# Nanobody mutations against an Actinomycetes DUF190 domain-containing protein

Target sequence: MTPRALVPACRLTVTVLNRSRWKHTPLYVEILTRAKRYGLRNATVLRAVEGFGADGVVGTARVLGLGDRAPLMLVMTDEEPRISGFLDELDPLMEIESMVVERVHQVVVSVPGAGQQMQERA

Starting nanobody, numbered sequentially: QVQLQESGGGLVQPGGSLRLSCAASGSISRIYASGWYRQTPGNQRELVATINKRGKTYYADSLKGRFTISRENAENTVYLQMNSLKPEDTAIYYCKYLASPRGNIIESYWGQGTQVTVSS

This is the structural model for those sequences.
Amino acid sequence: MTPRALVPACRLTVTVLNRSRWKHTPLYVEILTRAKRYGLRNATVLRAVEGFGADGVVGTARVLGLGDRAPLMLVMTDEEPRISGFLDELDPLMEIESMVVERVHQVVVSVPGAGQQMQERA
Amino acid sequence: QVQLQESGGGLVQPGGSLRLSCAASGSISRIYASGWYRQTPGNQRELVATINKRGKTYYADSLKGRFTISRENAENTVYLQMNSLKPEDTAIYYCKYLASPRGNIIESYWGQGTQVTVSS
């Protein structure tokens, strides 16, 4: 078995409120749909129990009827150029609370006998 | 810390015009997008217009043709030109930036709002 390699990658984390919408679609659904259409390697949506943003107002799913401001996080990982290009696909989604871009390393196991590597493009 | 200052609101007659401005100050490494929202009592904020880092604009369908968003990159200022104002445009107008003060983190920043009142 070949050794594992650490390759550079980029992780994008987008935070939105549960109540936020793009037209008639929940905002997190719209972002997930755009990520899939763009061809990102992955995207995962996480529901927060509670949280707050720049306005300091705590949103919580623990109190009946107050979950509208509870955060959701979309986490996406891909190569830096693909993440950078995807940020342009988020226009005009201004209801986003925050976005964090992190440089990370992905663990990759080499496939024996693989030929010339061809990168998937969006 | 990023701070936003709106100006240009006020009282205007129907059919009149106003130009709102929103200047961003503080530590700003990068601006990804800017925009305007408005809010009437008892309602959620609604998006009015946005402009991204490449100058691409978006307008809410109901406001198409009457409002124009623009920006001045050297001054970190975004403008909303509002023409042919109607009483229905009466609201508090908020600017919003998606910006990064330190590079790796993009956050939303809101202004405190400026009142626009359209009445006879």

All structures and binding effects here are model predictions, and experiments might show something different.

## Design 1: Y32V/K96F/I105W/S108V

In CDR1, Tyr32 grazes target Leu87. In CDR3, Lys96 packs against target Met94 and hydrogen-bonds to its backbone, Ile105 touches target Val100, and Ser108 makes a backbone hydrogen bond with target Glu97. The mutant is expected to be a far weaker binder than the starting design. It has no reliable pose, though losing the lysine's hydrogen bond may contribute.

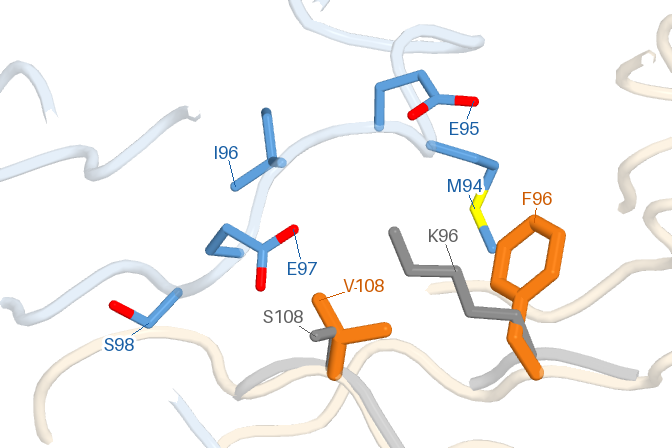
K96F and S108V laid onto the earlier pose near target Met94 to Ser98, with old side chains gray, new ones orange and target residues blue. In every panel, a dashed line is a polar contact in that particular model; the text goes by what most predictions agree on, which may be fewer bonds.

## Design 2: Y58M/N104V

Tyr58 in CDR2 rests on target Trp22 and Pro92, while Asn104 in CDR3 pairs backbones with target Val101. This design scores below the starting one. Its placement is uncertain, but methionine may replace the flat ring poorly.

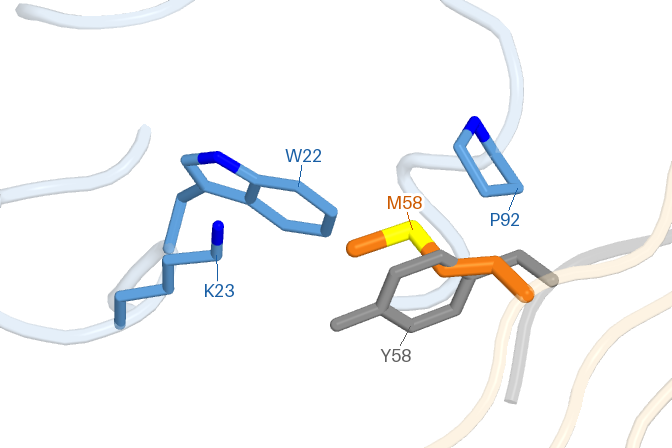
Y58M with target Trp22, Lys23 and Pro92.

## Design 3: I106H

Ile106 in CDR3 meets target Met99 through both backbone hydrogen bonding and packing. Histidine is predicted to destabilize the complex. No dependable pose emerges; a polar ring may be a poor partner for methionine.

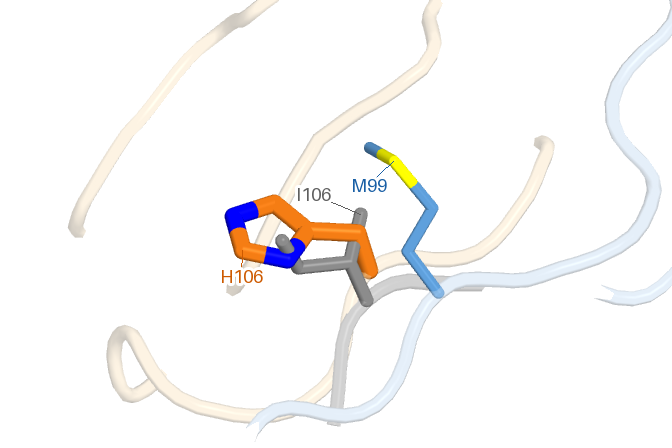
I106H with target Met99.

## Design 4: S108P

Ser108 hydrogen-bonds, backbone to backbone, with Glu97 on a target strand. The proline mutant is expected to be a stronger binder and becomes the working design. Pro108 trades that bond for packing on Glu97, while binder Tyr32 gains a hydrogen bond to the backbone of target Leu87 and packs on Leu87 and Met99. Proline may stiffen CDR3 in a shape that seats the nanobody better.

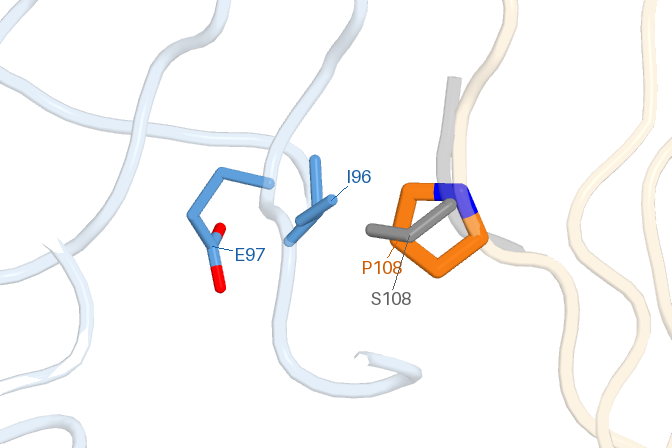
S108P with target Ile96 and Glu97.

## Design 5: R30E/Y58H/K96M/P108G

Arg30 in CDR1 has no lasting target contact. Tyr58 touches target Trp22 and Pro92, Lys96 holds target Met94, and Pro108 lies against target Glu97. The combination scores far below the working design and cannot be placed reliably. Glycine's flexibility and the missing lysine amine are both plausible costs.

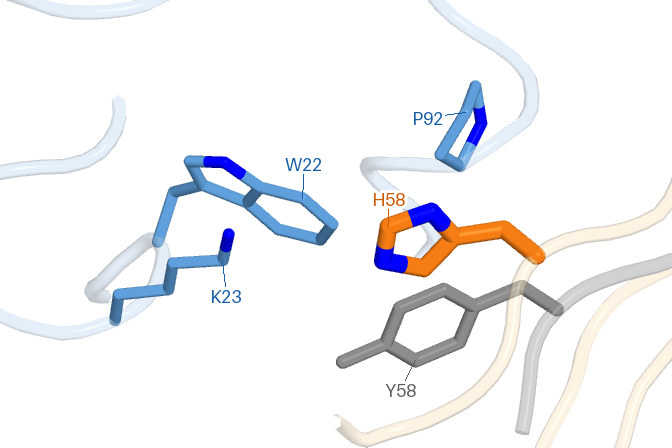
Y58H with target Trp22, Lys23 and Pro92.

## Design 6: N52A

Asn52 in CDR2 hydrogen-bonds to target Asp91 and packs against it. Predicted binding is essentially unchanged, and the working design keeps asparagine. Ala52 still touches Asp91, suggesting that the hydrogen bond adds little.

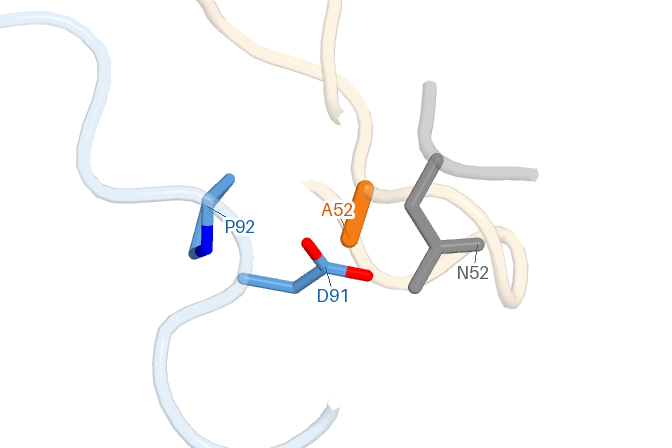
N52A with target Asp91 and Pro92.

## Design 7: T50Q

Thr50 in CDR2 sits against target Met94. With glutamine, the nanobody is expected to be a weaker binder. Gln50 packs on target Pro92 and Met94 and hydrogen-bonds to the Pro92 backbone, but binder Tyr32 loses its packing on target Leu87. The longer polar side chain may shift the nanobody unfavorably.

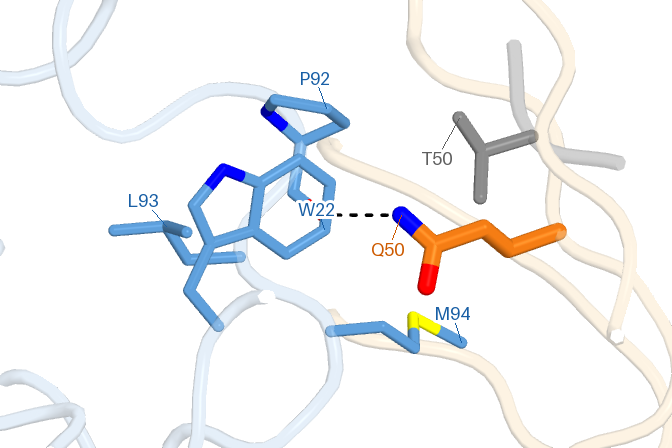
T50Q with target Trp22, Pro92, Leu93 and Met94.

## Design 8: L98N

Leu98 in CDR3 also packs on target Met94. This mutation is predicted to destabilize the complex. Asn98 still reaches Met94, but binder Tyr32 loses its hydrogen bond to target Leu87 and its contact with target Met99. An amide probably suits this greasy spot less well than leucine.

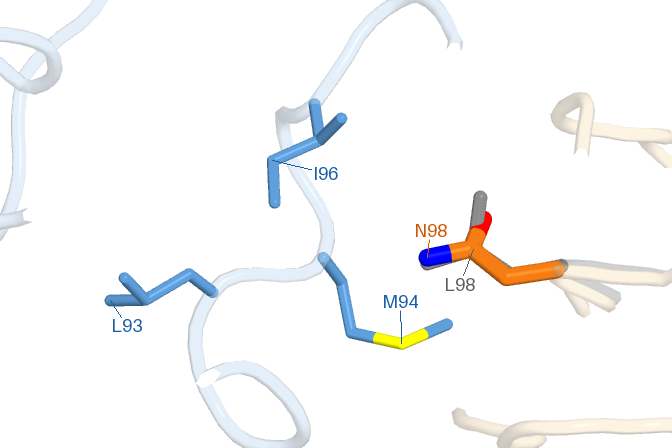
L98N with target Leu93, Met94 and Ile96.

## Design 9: T50I

Isoleucine replaces the threonine beside target Met94. It scores about level with the working design and is not kept. Ile50 touches target Pro92 as well as Met94, while binder Tyr58 loses target Trp22, so the changes may cancel.

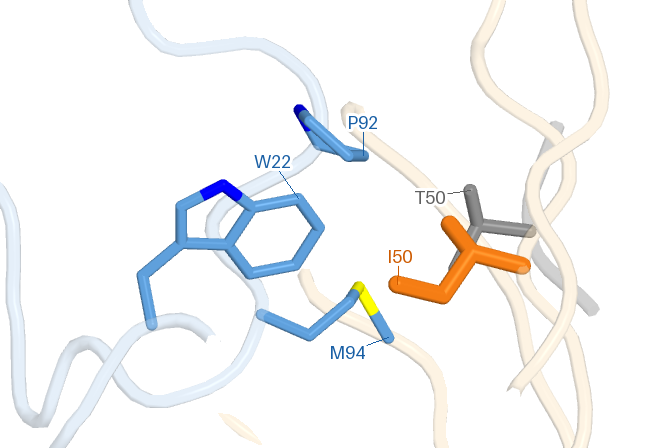
T50I with target Trp22, Pro92 and Met94.

## Design 10: Y32W/L98S/N104E/I106L

Tyr32 contacts target Leu87 and Met99, Leu98 covers target Met94, and Asn104 and Ile106 pair with the target backbone at Val101 and Met99. A far weaker binder is expected. With no trustworthy pose, the cause is unresolved, although serine, like asparagine earlier, removes hydrophobic surface at binder position 98.

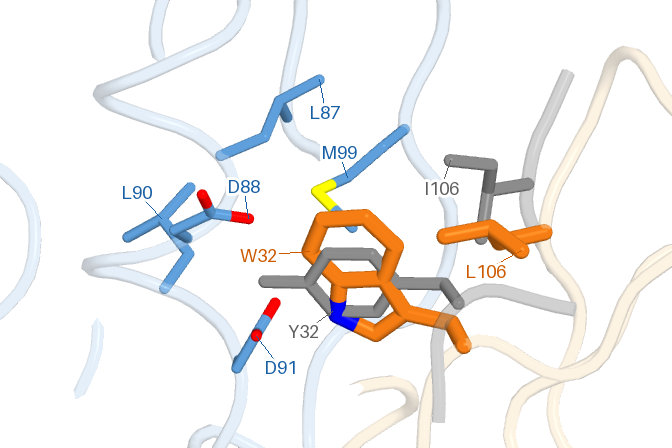
Y32W and I106L with target Leu87, Asp88, Leu90, Asp91 and Met99.

## Design 11: R30V/Y32R/I105L/P108H

Arg30 has no steady partner, whereas Tyr32 meets target Leu87 and Met99, Ile105 meets target Val100, and Pro108 meets target Glu97. Together the mutations are predicted to destabilize the complex severely. The pose is uncertain; a charge beside Leu87 and Met99 or the loss of proline could be responsible.

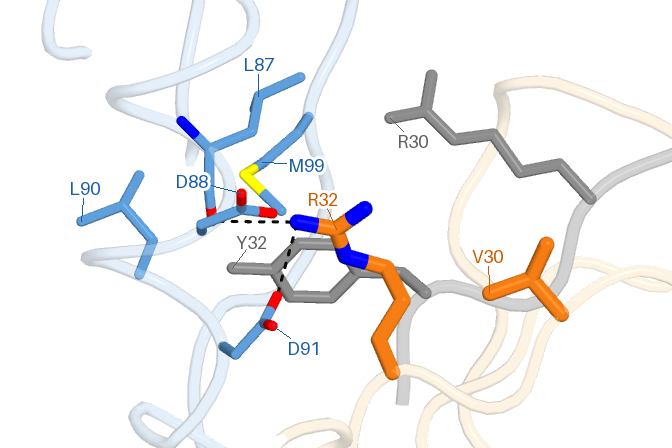
Y32R and R30V with target Leu87, Asp88, Leu90, Asp91 and Met99.

## Design 12: Y58R/N104Y

Tyr58 lies on target Trp22 and Pro92, and Asn104 makes a backbone hydrogen bond with target Val101. The pair scores below the working design. Arg58 retains the packing but brings positive charge near target Lys23, while Tyr104 loses the backbone bond and only brushes the strand. Either could account for the drop.

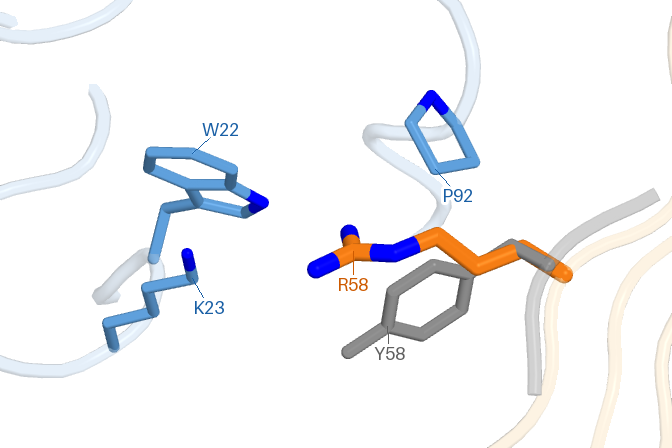
Y58R with target Trp22, Lys23 and Pro92.

## Design 13: S29F/A33R

In CDR1, Ser29 makes no persistent target contact and Ala33 only skims target Met94. These mutations are predicted to stabilize the complex, giving a new working design. Arg33 forms a salt bridge with target Asp91, hydrogen-bonds to the target's Leu93 backbone, and packs along Leu90, Asp91, Pro92 and Met94, although binder Arg54 loses packing on target Asp88. Phe29 finds no steady partner. Arginine's reach and charge offer a likely explanation, but neither mutation is tested alone.

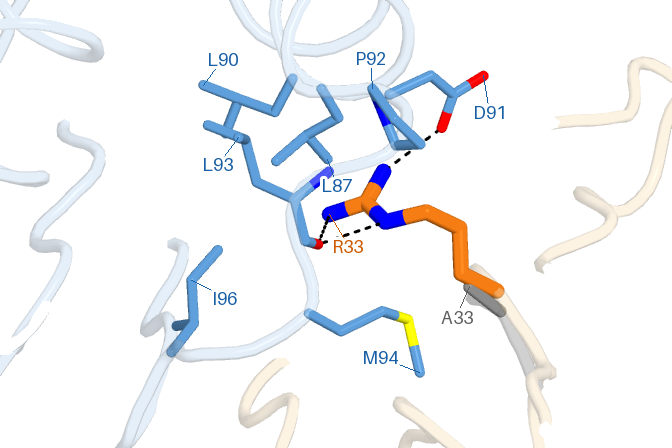
A33R with target Leu87, Leu90 to Met94, and Ile96.

## Design 14: R33T/T50V/L98I/P108K

Arg33 spans the target's Asp91 to Met94 loop, Thr50 touches target Pro92 and Met94, Leu98 touches that same methionine, and Pro108 contacts target Glu97. The result scores far below the working design, with no reliable pose. Threonine cannot supply arginine's salt bridge, which may be part of the cost.

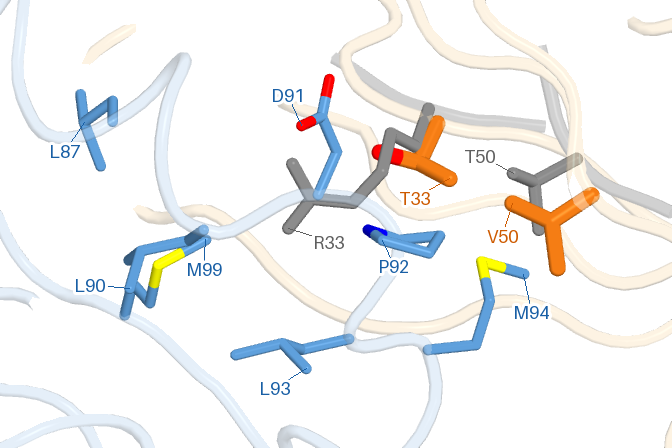
R33T and T50V with target Leu87, Leu90 to Met94, and Met99.

## Design 15: Y32V/T50Q/N52L/N104G

Tyr32 packs on target Leu87 and Thr50 on target Pro92 and Met94, while Asn52 and Asn104 hydrogen-bond to target Asp91 and Val101, respectively. This mutant is expected to be a much weaker binder. Its placement is unresolved. T50Q was unfavorable alone, but the other mutations may add to the loss.

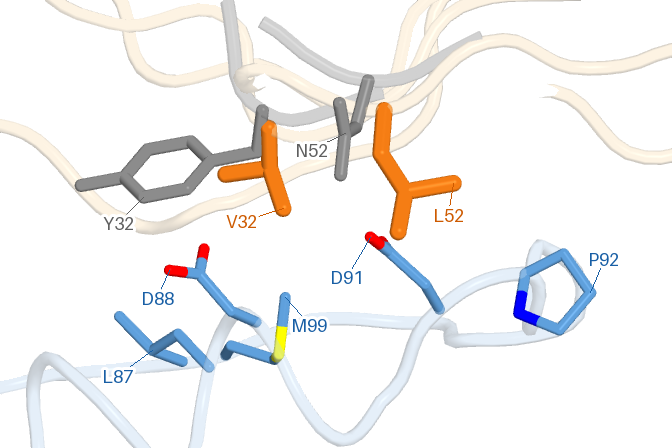
N52L and Y32V laid onto the earlier pose near target Leu87, Asp88, Asp91, Pro92 and Met99.

## Design 16: R30S/N52A/K56R/P101T

In CDR2, Asn52 hydrogen-bonds to target Asp91, which Lys56 scarcely reaches. Arg30 and CDR3 Pro101 have no regular target contacts. This design scores above the working design and replaces it. Arg56 packs on Asp91, Ala52 only grazes it, and Ser30 and Thr101 remain without steady partners. N52A was neutral earlier, so arginine beside the acidic residue is a plausible contributor, though its effect is not isolated.

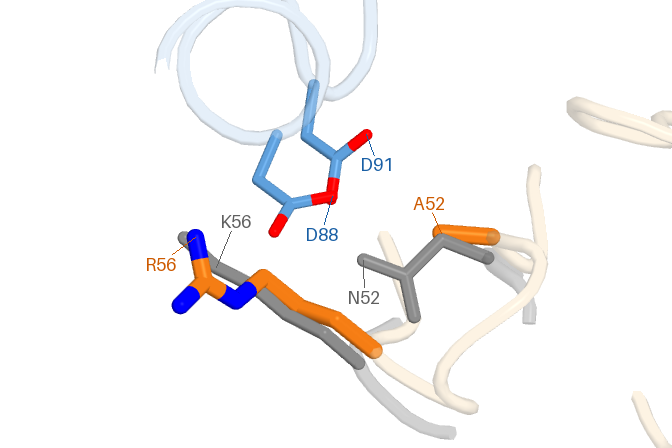
N52A and K56R with target Asp88 and Asp91.

## Design 17: R33G/R56E/K96R/I105M

Arg33 and Arg56 both contact target Asp91, Lys96 holds target Met94, and Ile105 rests on target Val100. The mutations are predicted to destabilize the complex greatly. Gly33 keeps only a faint contact with Met94, Glu56 has no steady partner, and Met105 still touches Val100. Arg96 adds a salt bridge to target Glu95 and a hydrogen bond to the target's Ile96 backbone. Losing both arginines around Asp91 probably outweighs those gains.

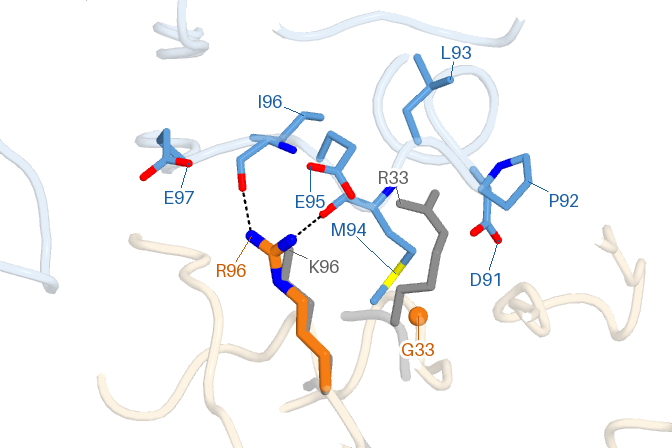
R33G and K96R with target Asp91 to Glu97.

## Design 18: Y32S/R54K/I105E/I106A

Tyr32 contacts target Leu87 and Met99, CDR2 Arg54 forms a salt bridge with target Asp88, and Ile105 and Ile106 pack on target Val100 and Met99. The design scores far below the working design. Lys54 preserves the salt bridge, and Glu105 and Ala106 retain their positions' contacts. However, Ser32 loses Leu87 and hardly reaches Met99, and binder Arg33 loses its salt bridge to target Asp91. Reduced hydrophobic bulk may loosen the whole fit.

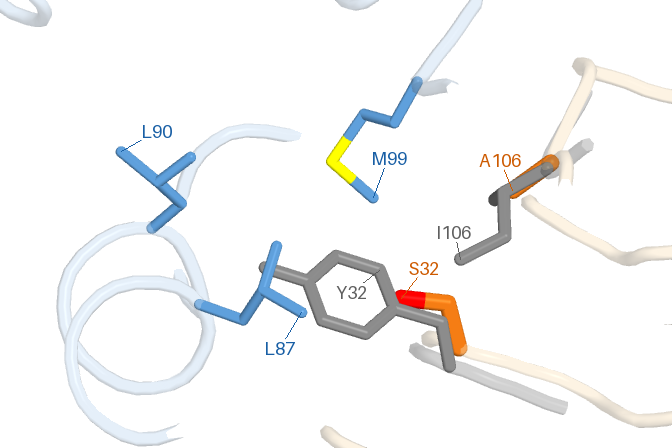
I106A and Y32S with target Leu87, Leu90 and Met99.

## The overall best design

Design 16 carries S29F/R30S/A33R/N52A/K56R/P101T/S108P. It is expected to be a far stronger binder than the starting nanobody, and its interface is modelled with confidence.

Final sequence: QVQLQESGGGLVQPGGSLRLSCAASGSIFSIYRSGWYRQTPGNQRELVATIAKRGRTYYADSLKGRFTISRENAENTVYLQMNSLKPEDTAIYYCKYLASTRGNIIEPYWGQGTQVTVSS

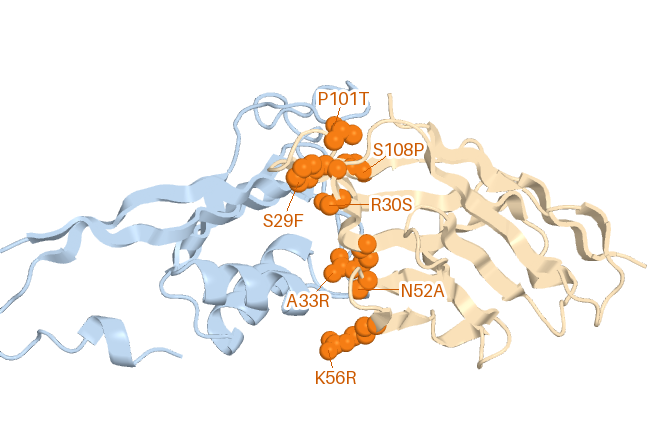
The final complex, with the target pale blue, the nanobody pale orange and mutated side chains as orange spheres.

## What the predictions favor

Around the target's acidic residues, the predictions favor long, positive binder side chains: Arg33 and Arg56 at Asp91, and Arg54 at Asp88. Target Met94 is surrounded by binder Arg33, Thr50, Lys96 and hydrophobic Leu98, with Arg33 and Lys96 also bonding to the loop's backbone. Framework Tyr37 hydrogen-bonds to neighboring target Glu95.

Along the target strand, CDR3 pairs backbones through Asn104 and Ile106, places hydrophobic Ile105 and Ile106 on target Val100 and Met99, and benefits from proline at 108. Binder Tyr32 covers target Leu87 and Met99, and Tyr58 covers target Trp22 and Pro92. Both tyrosines appear worth keeping, although they were only replaced alongside other mutations.

Binder position 52 tolerates alanine, and position 50 tolerates isoleucine. The predictions disfavor glutamine at 50, asparagine at 98 and histidine at 106 and, less certainly, positive charge near target Lys23 or removing the arginines around target Asp91.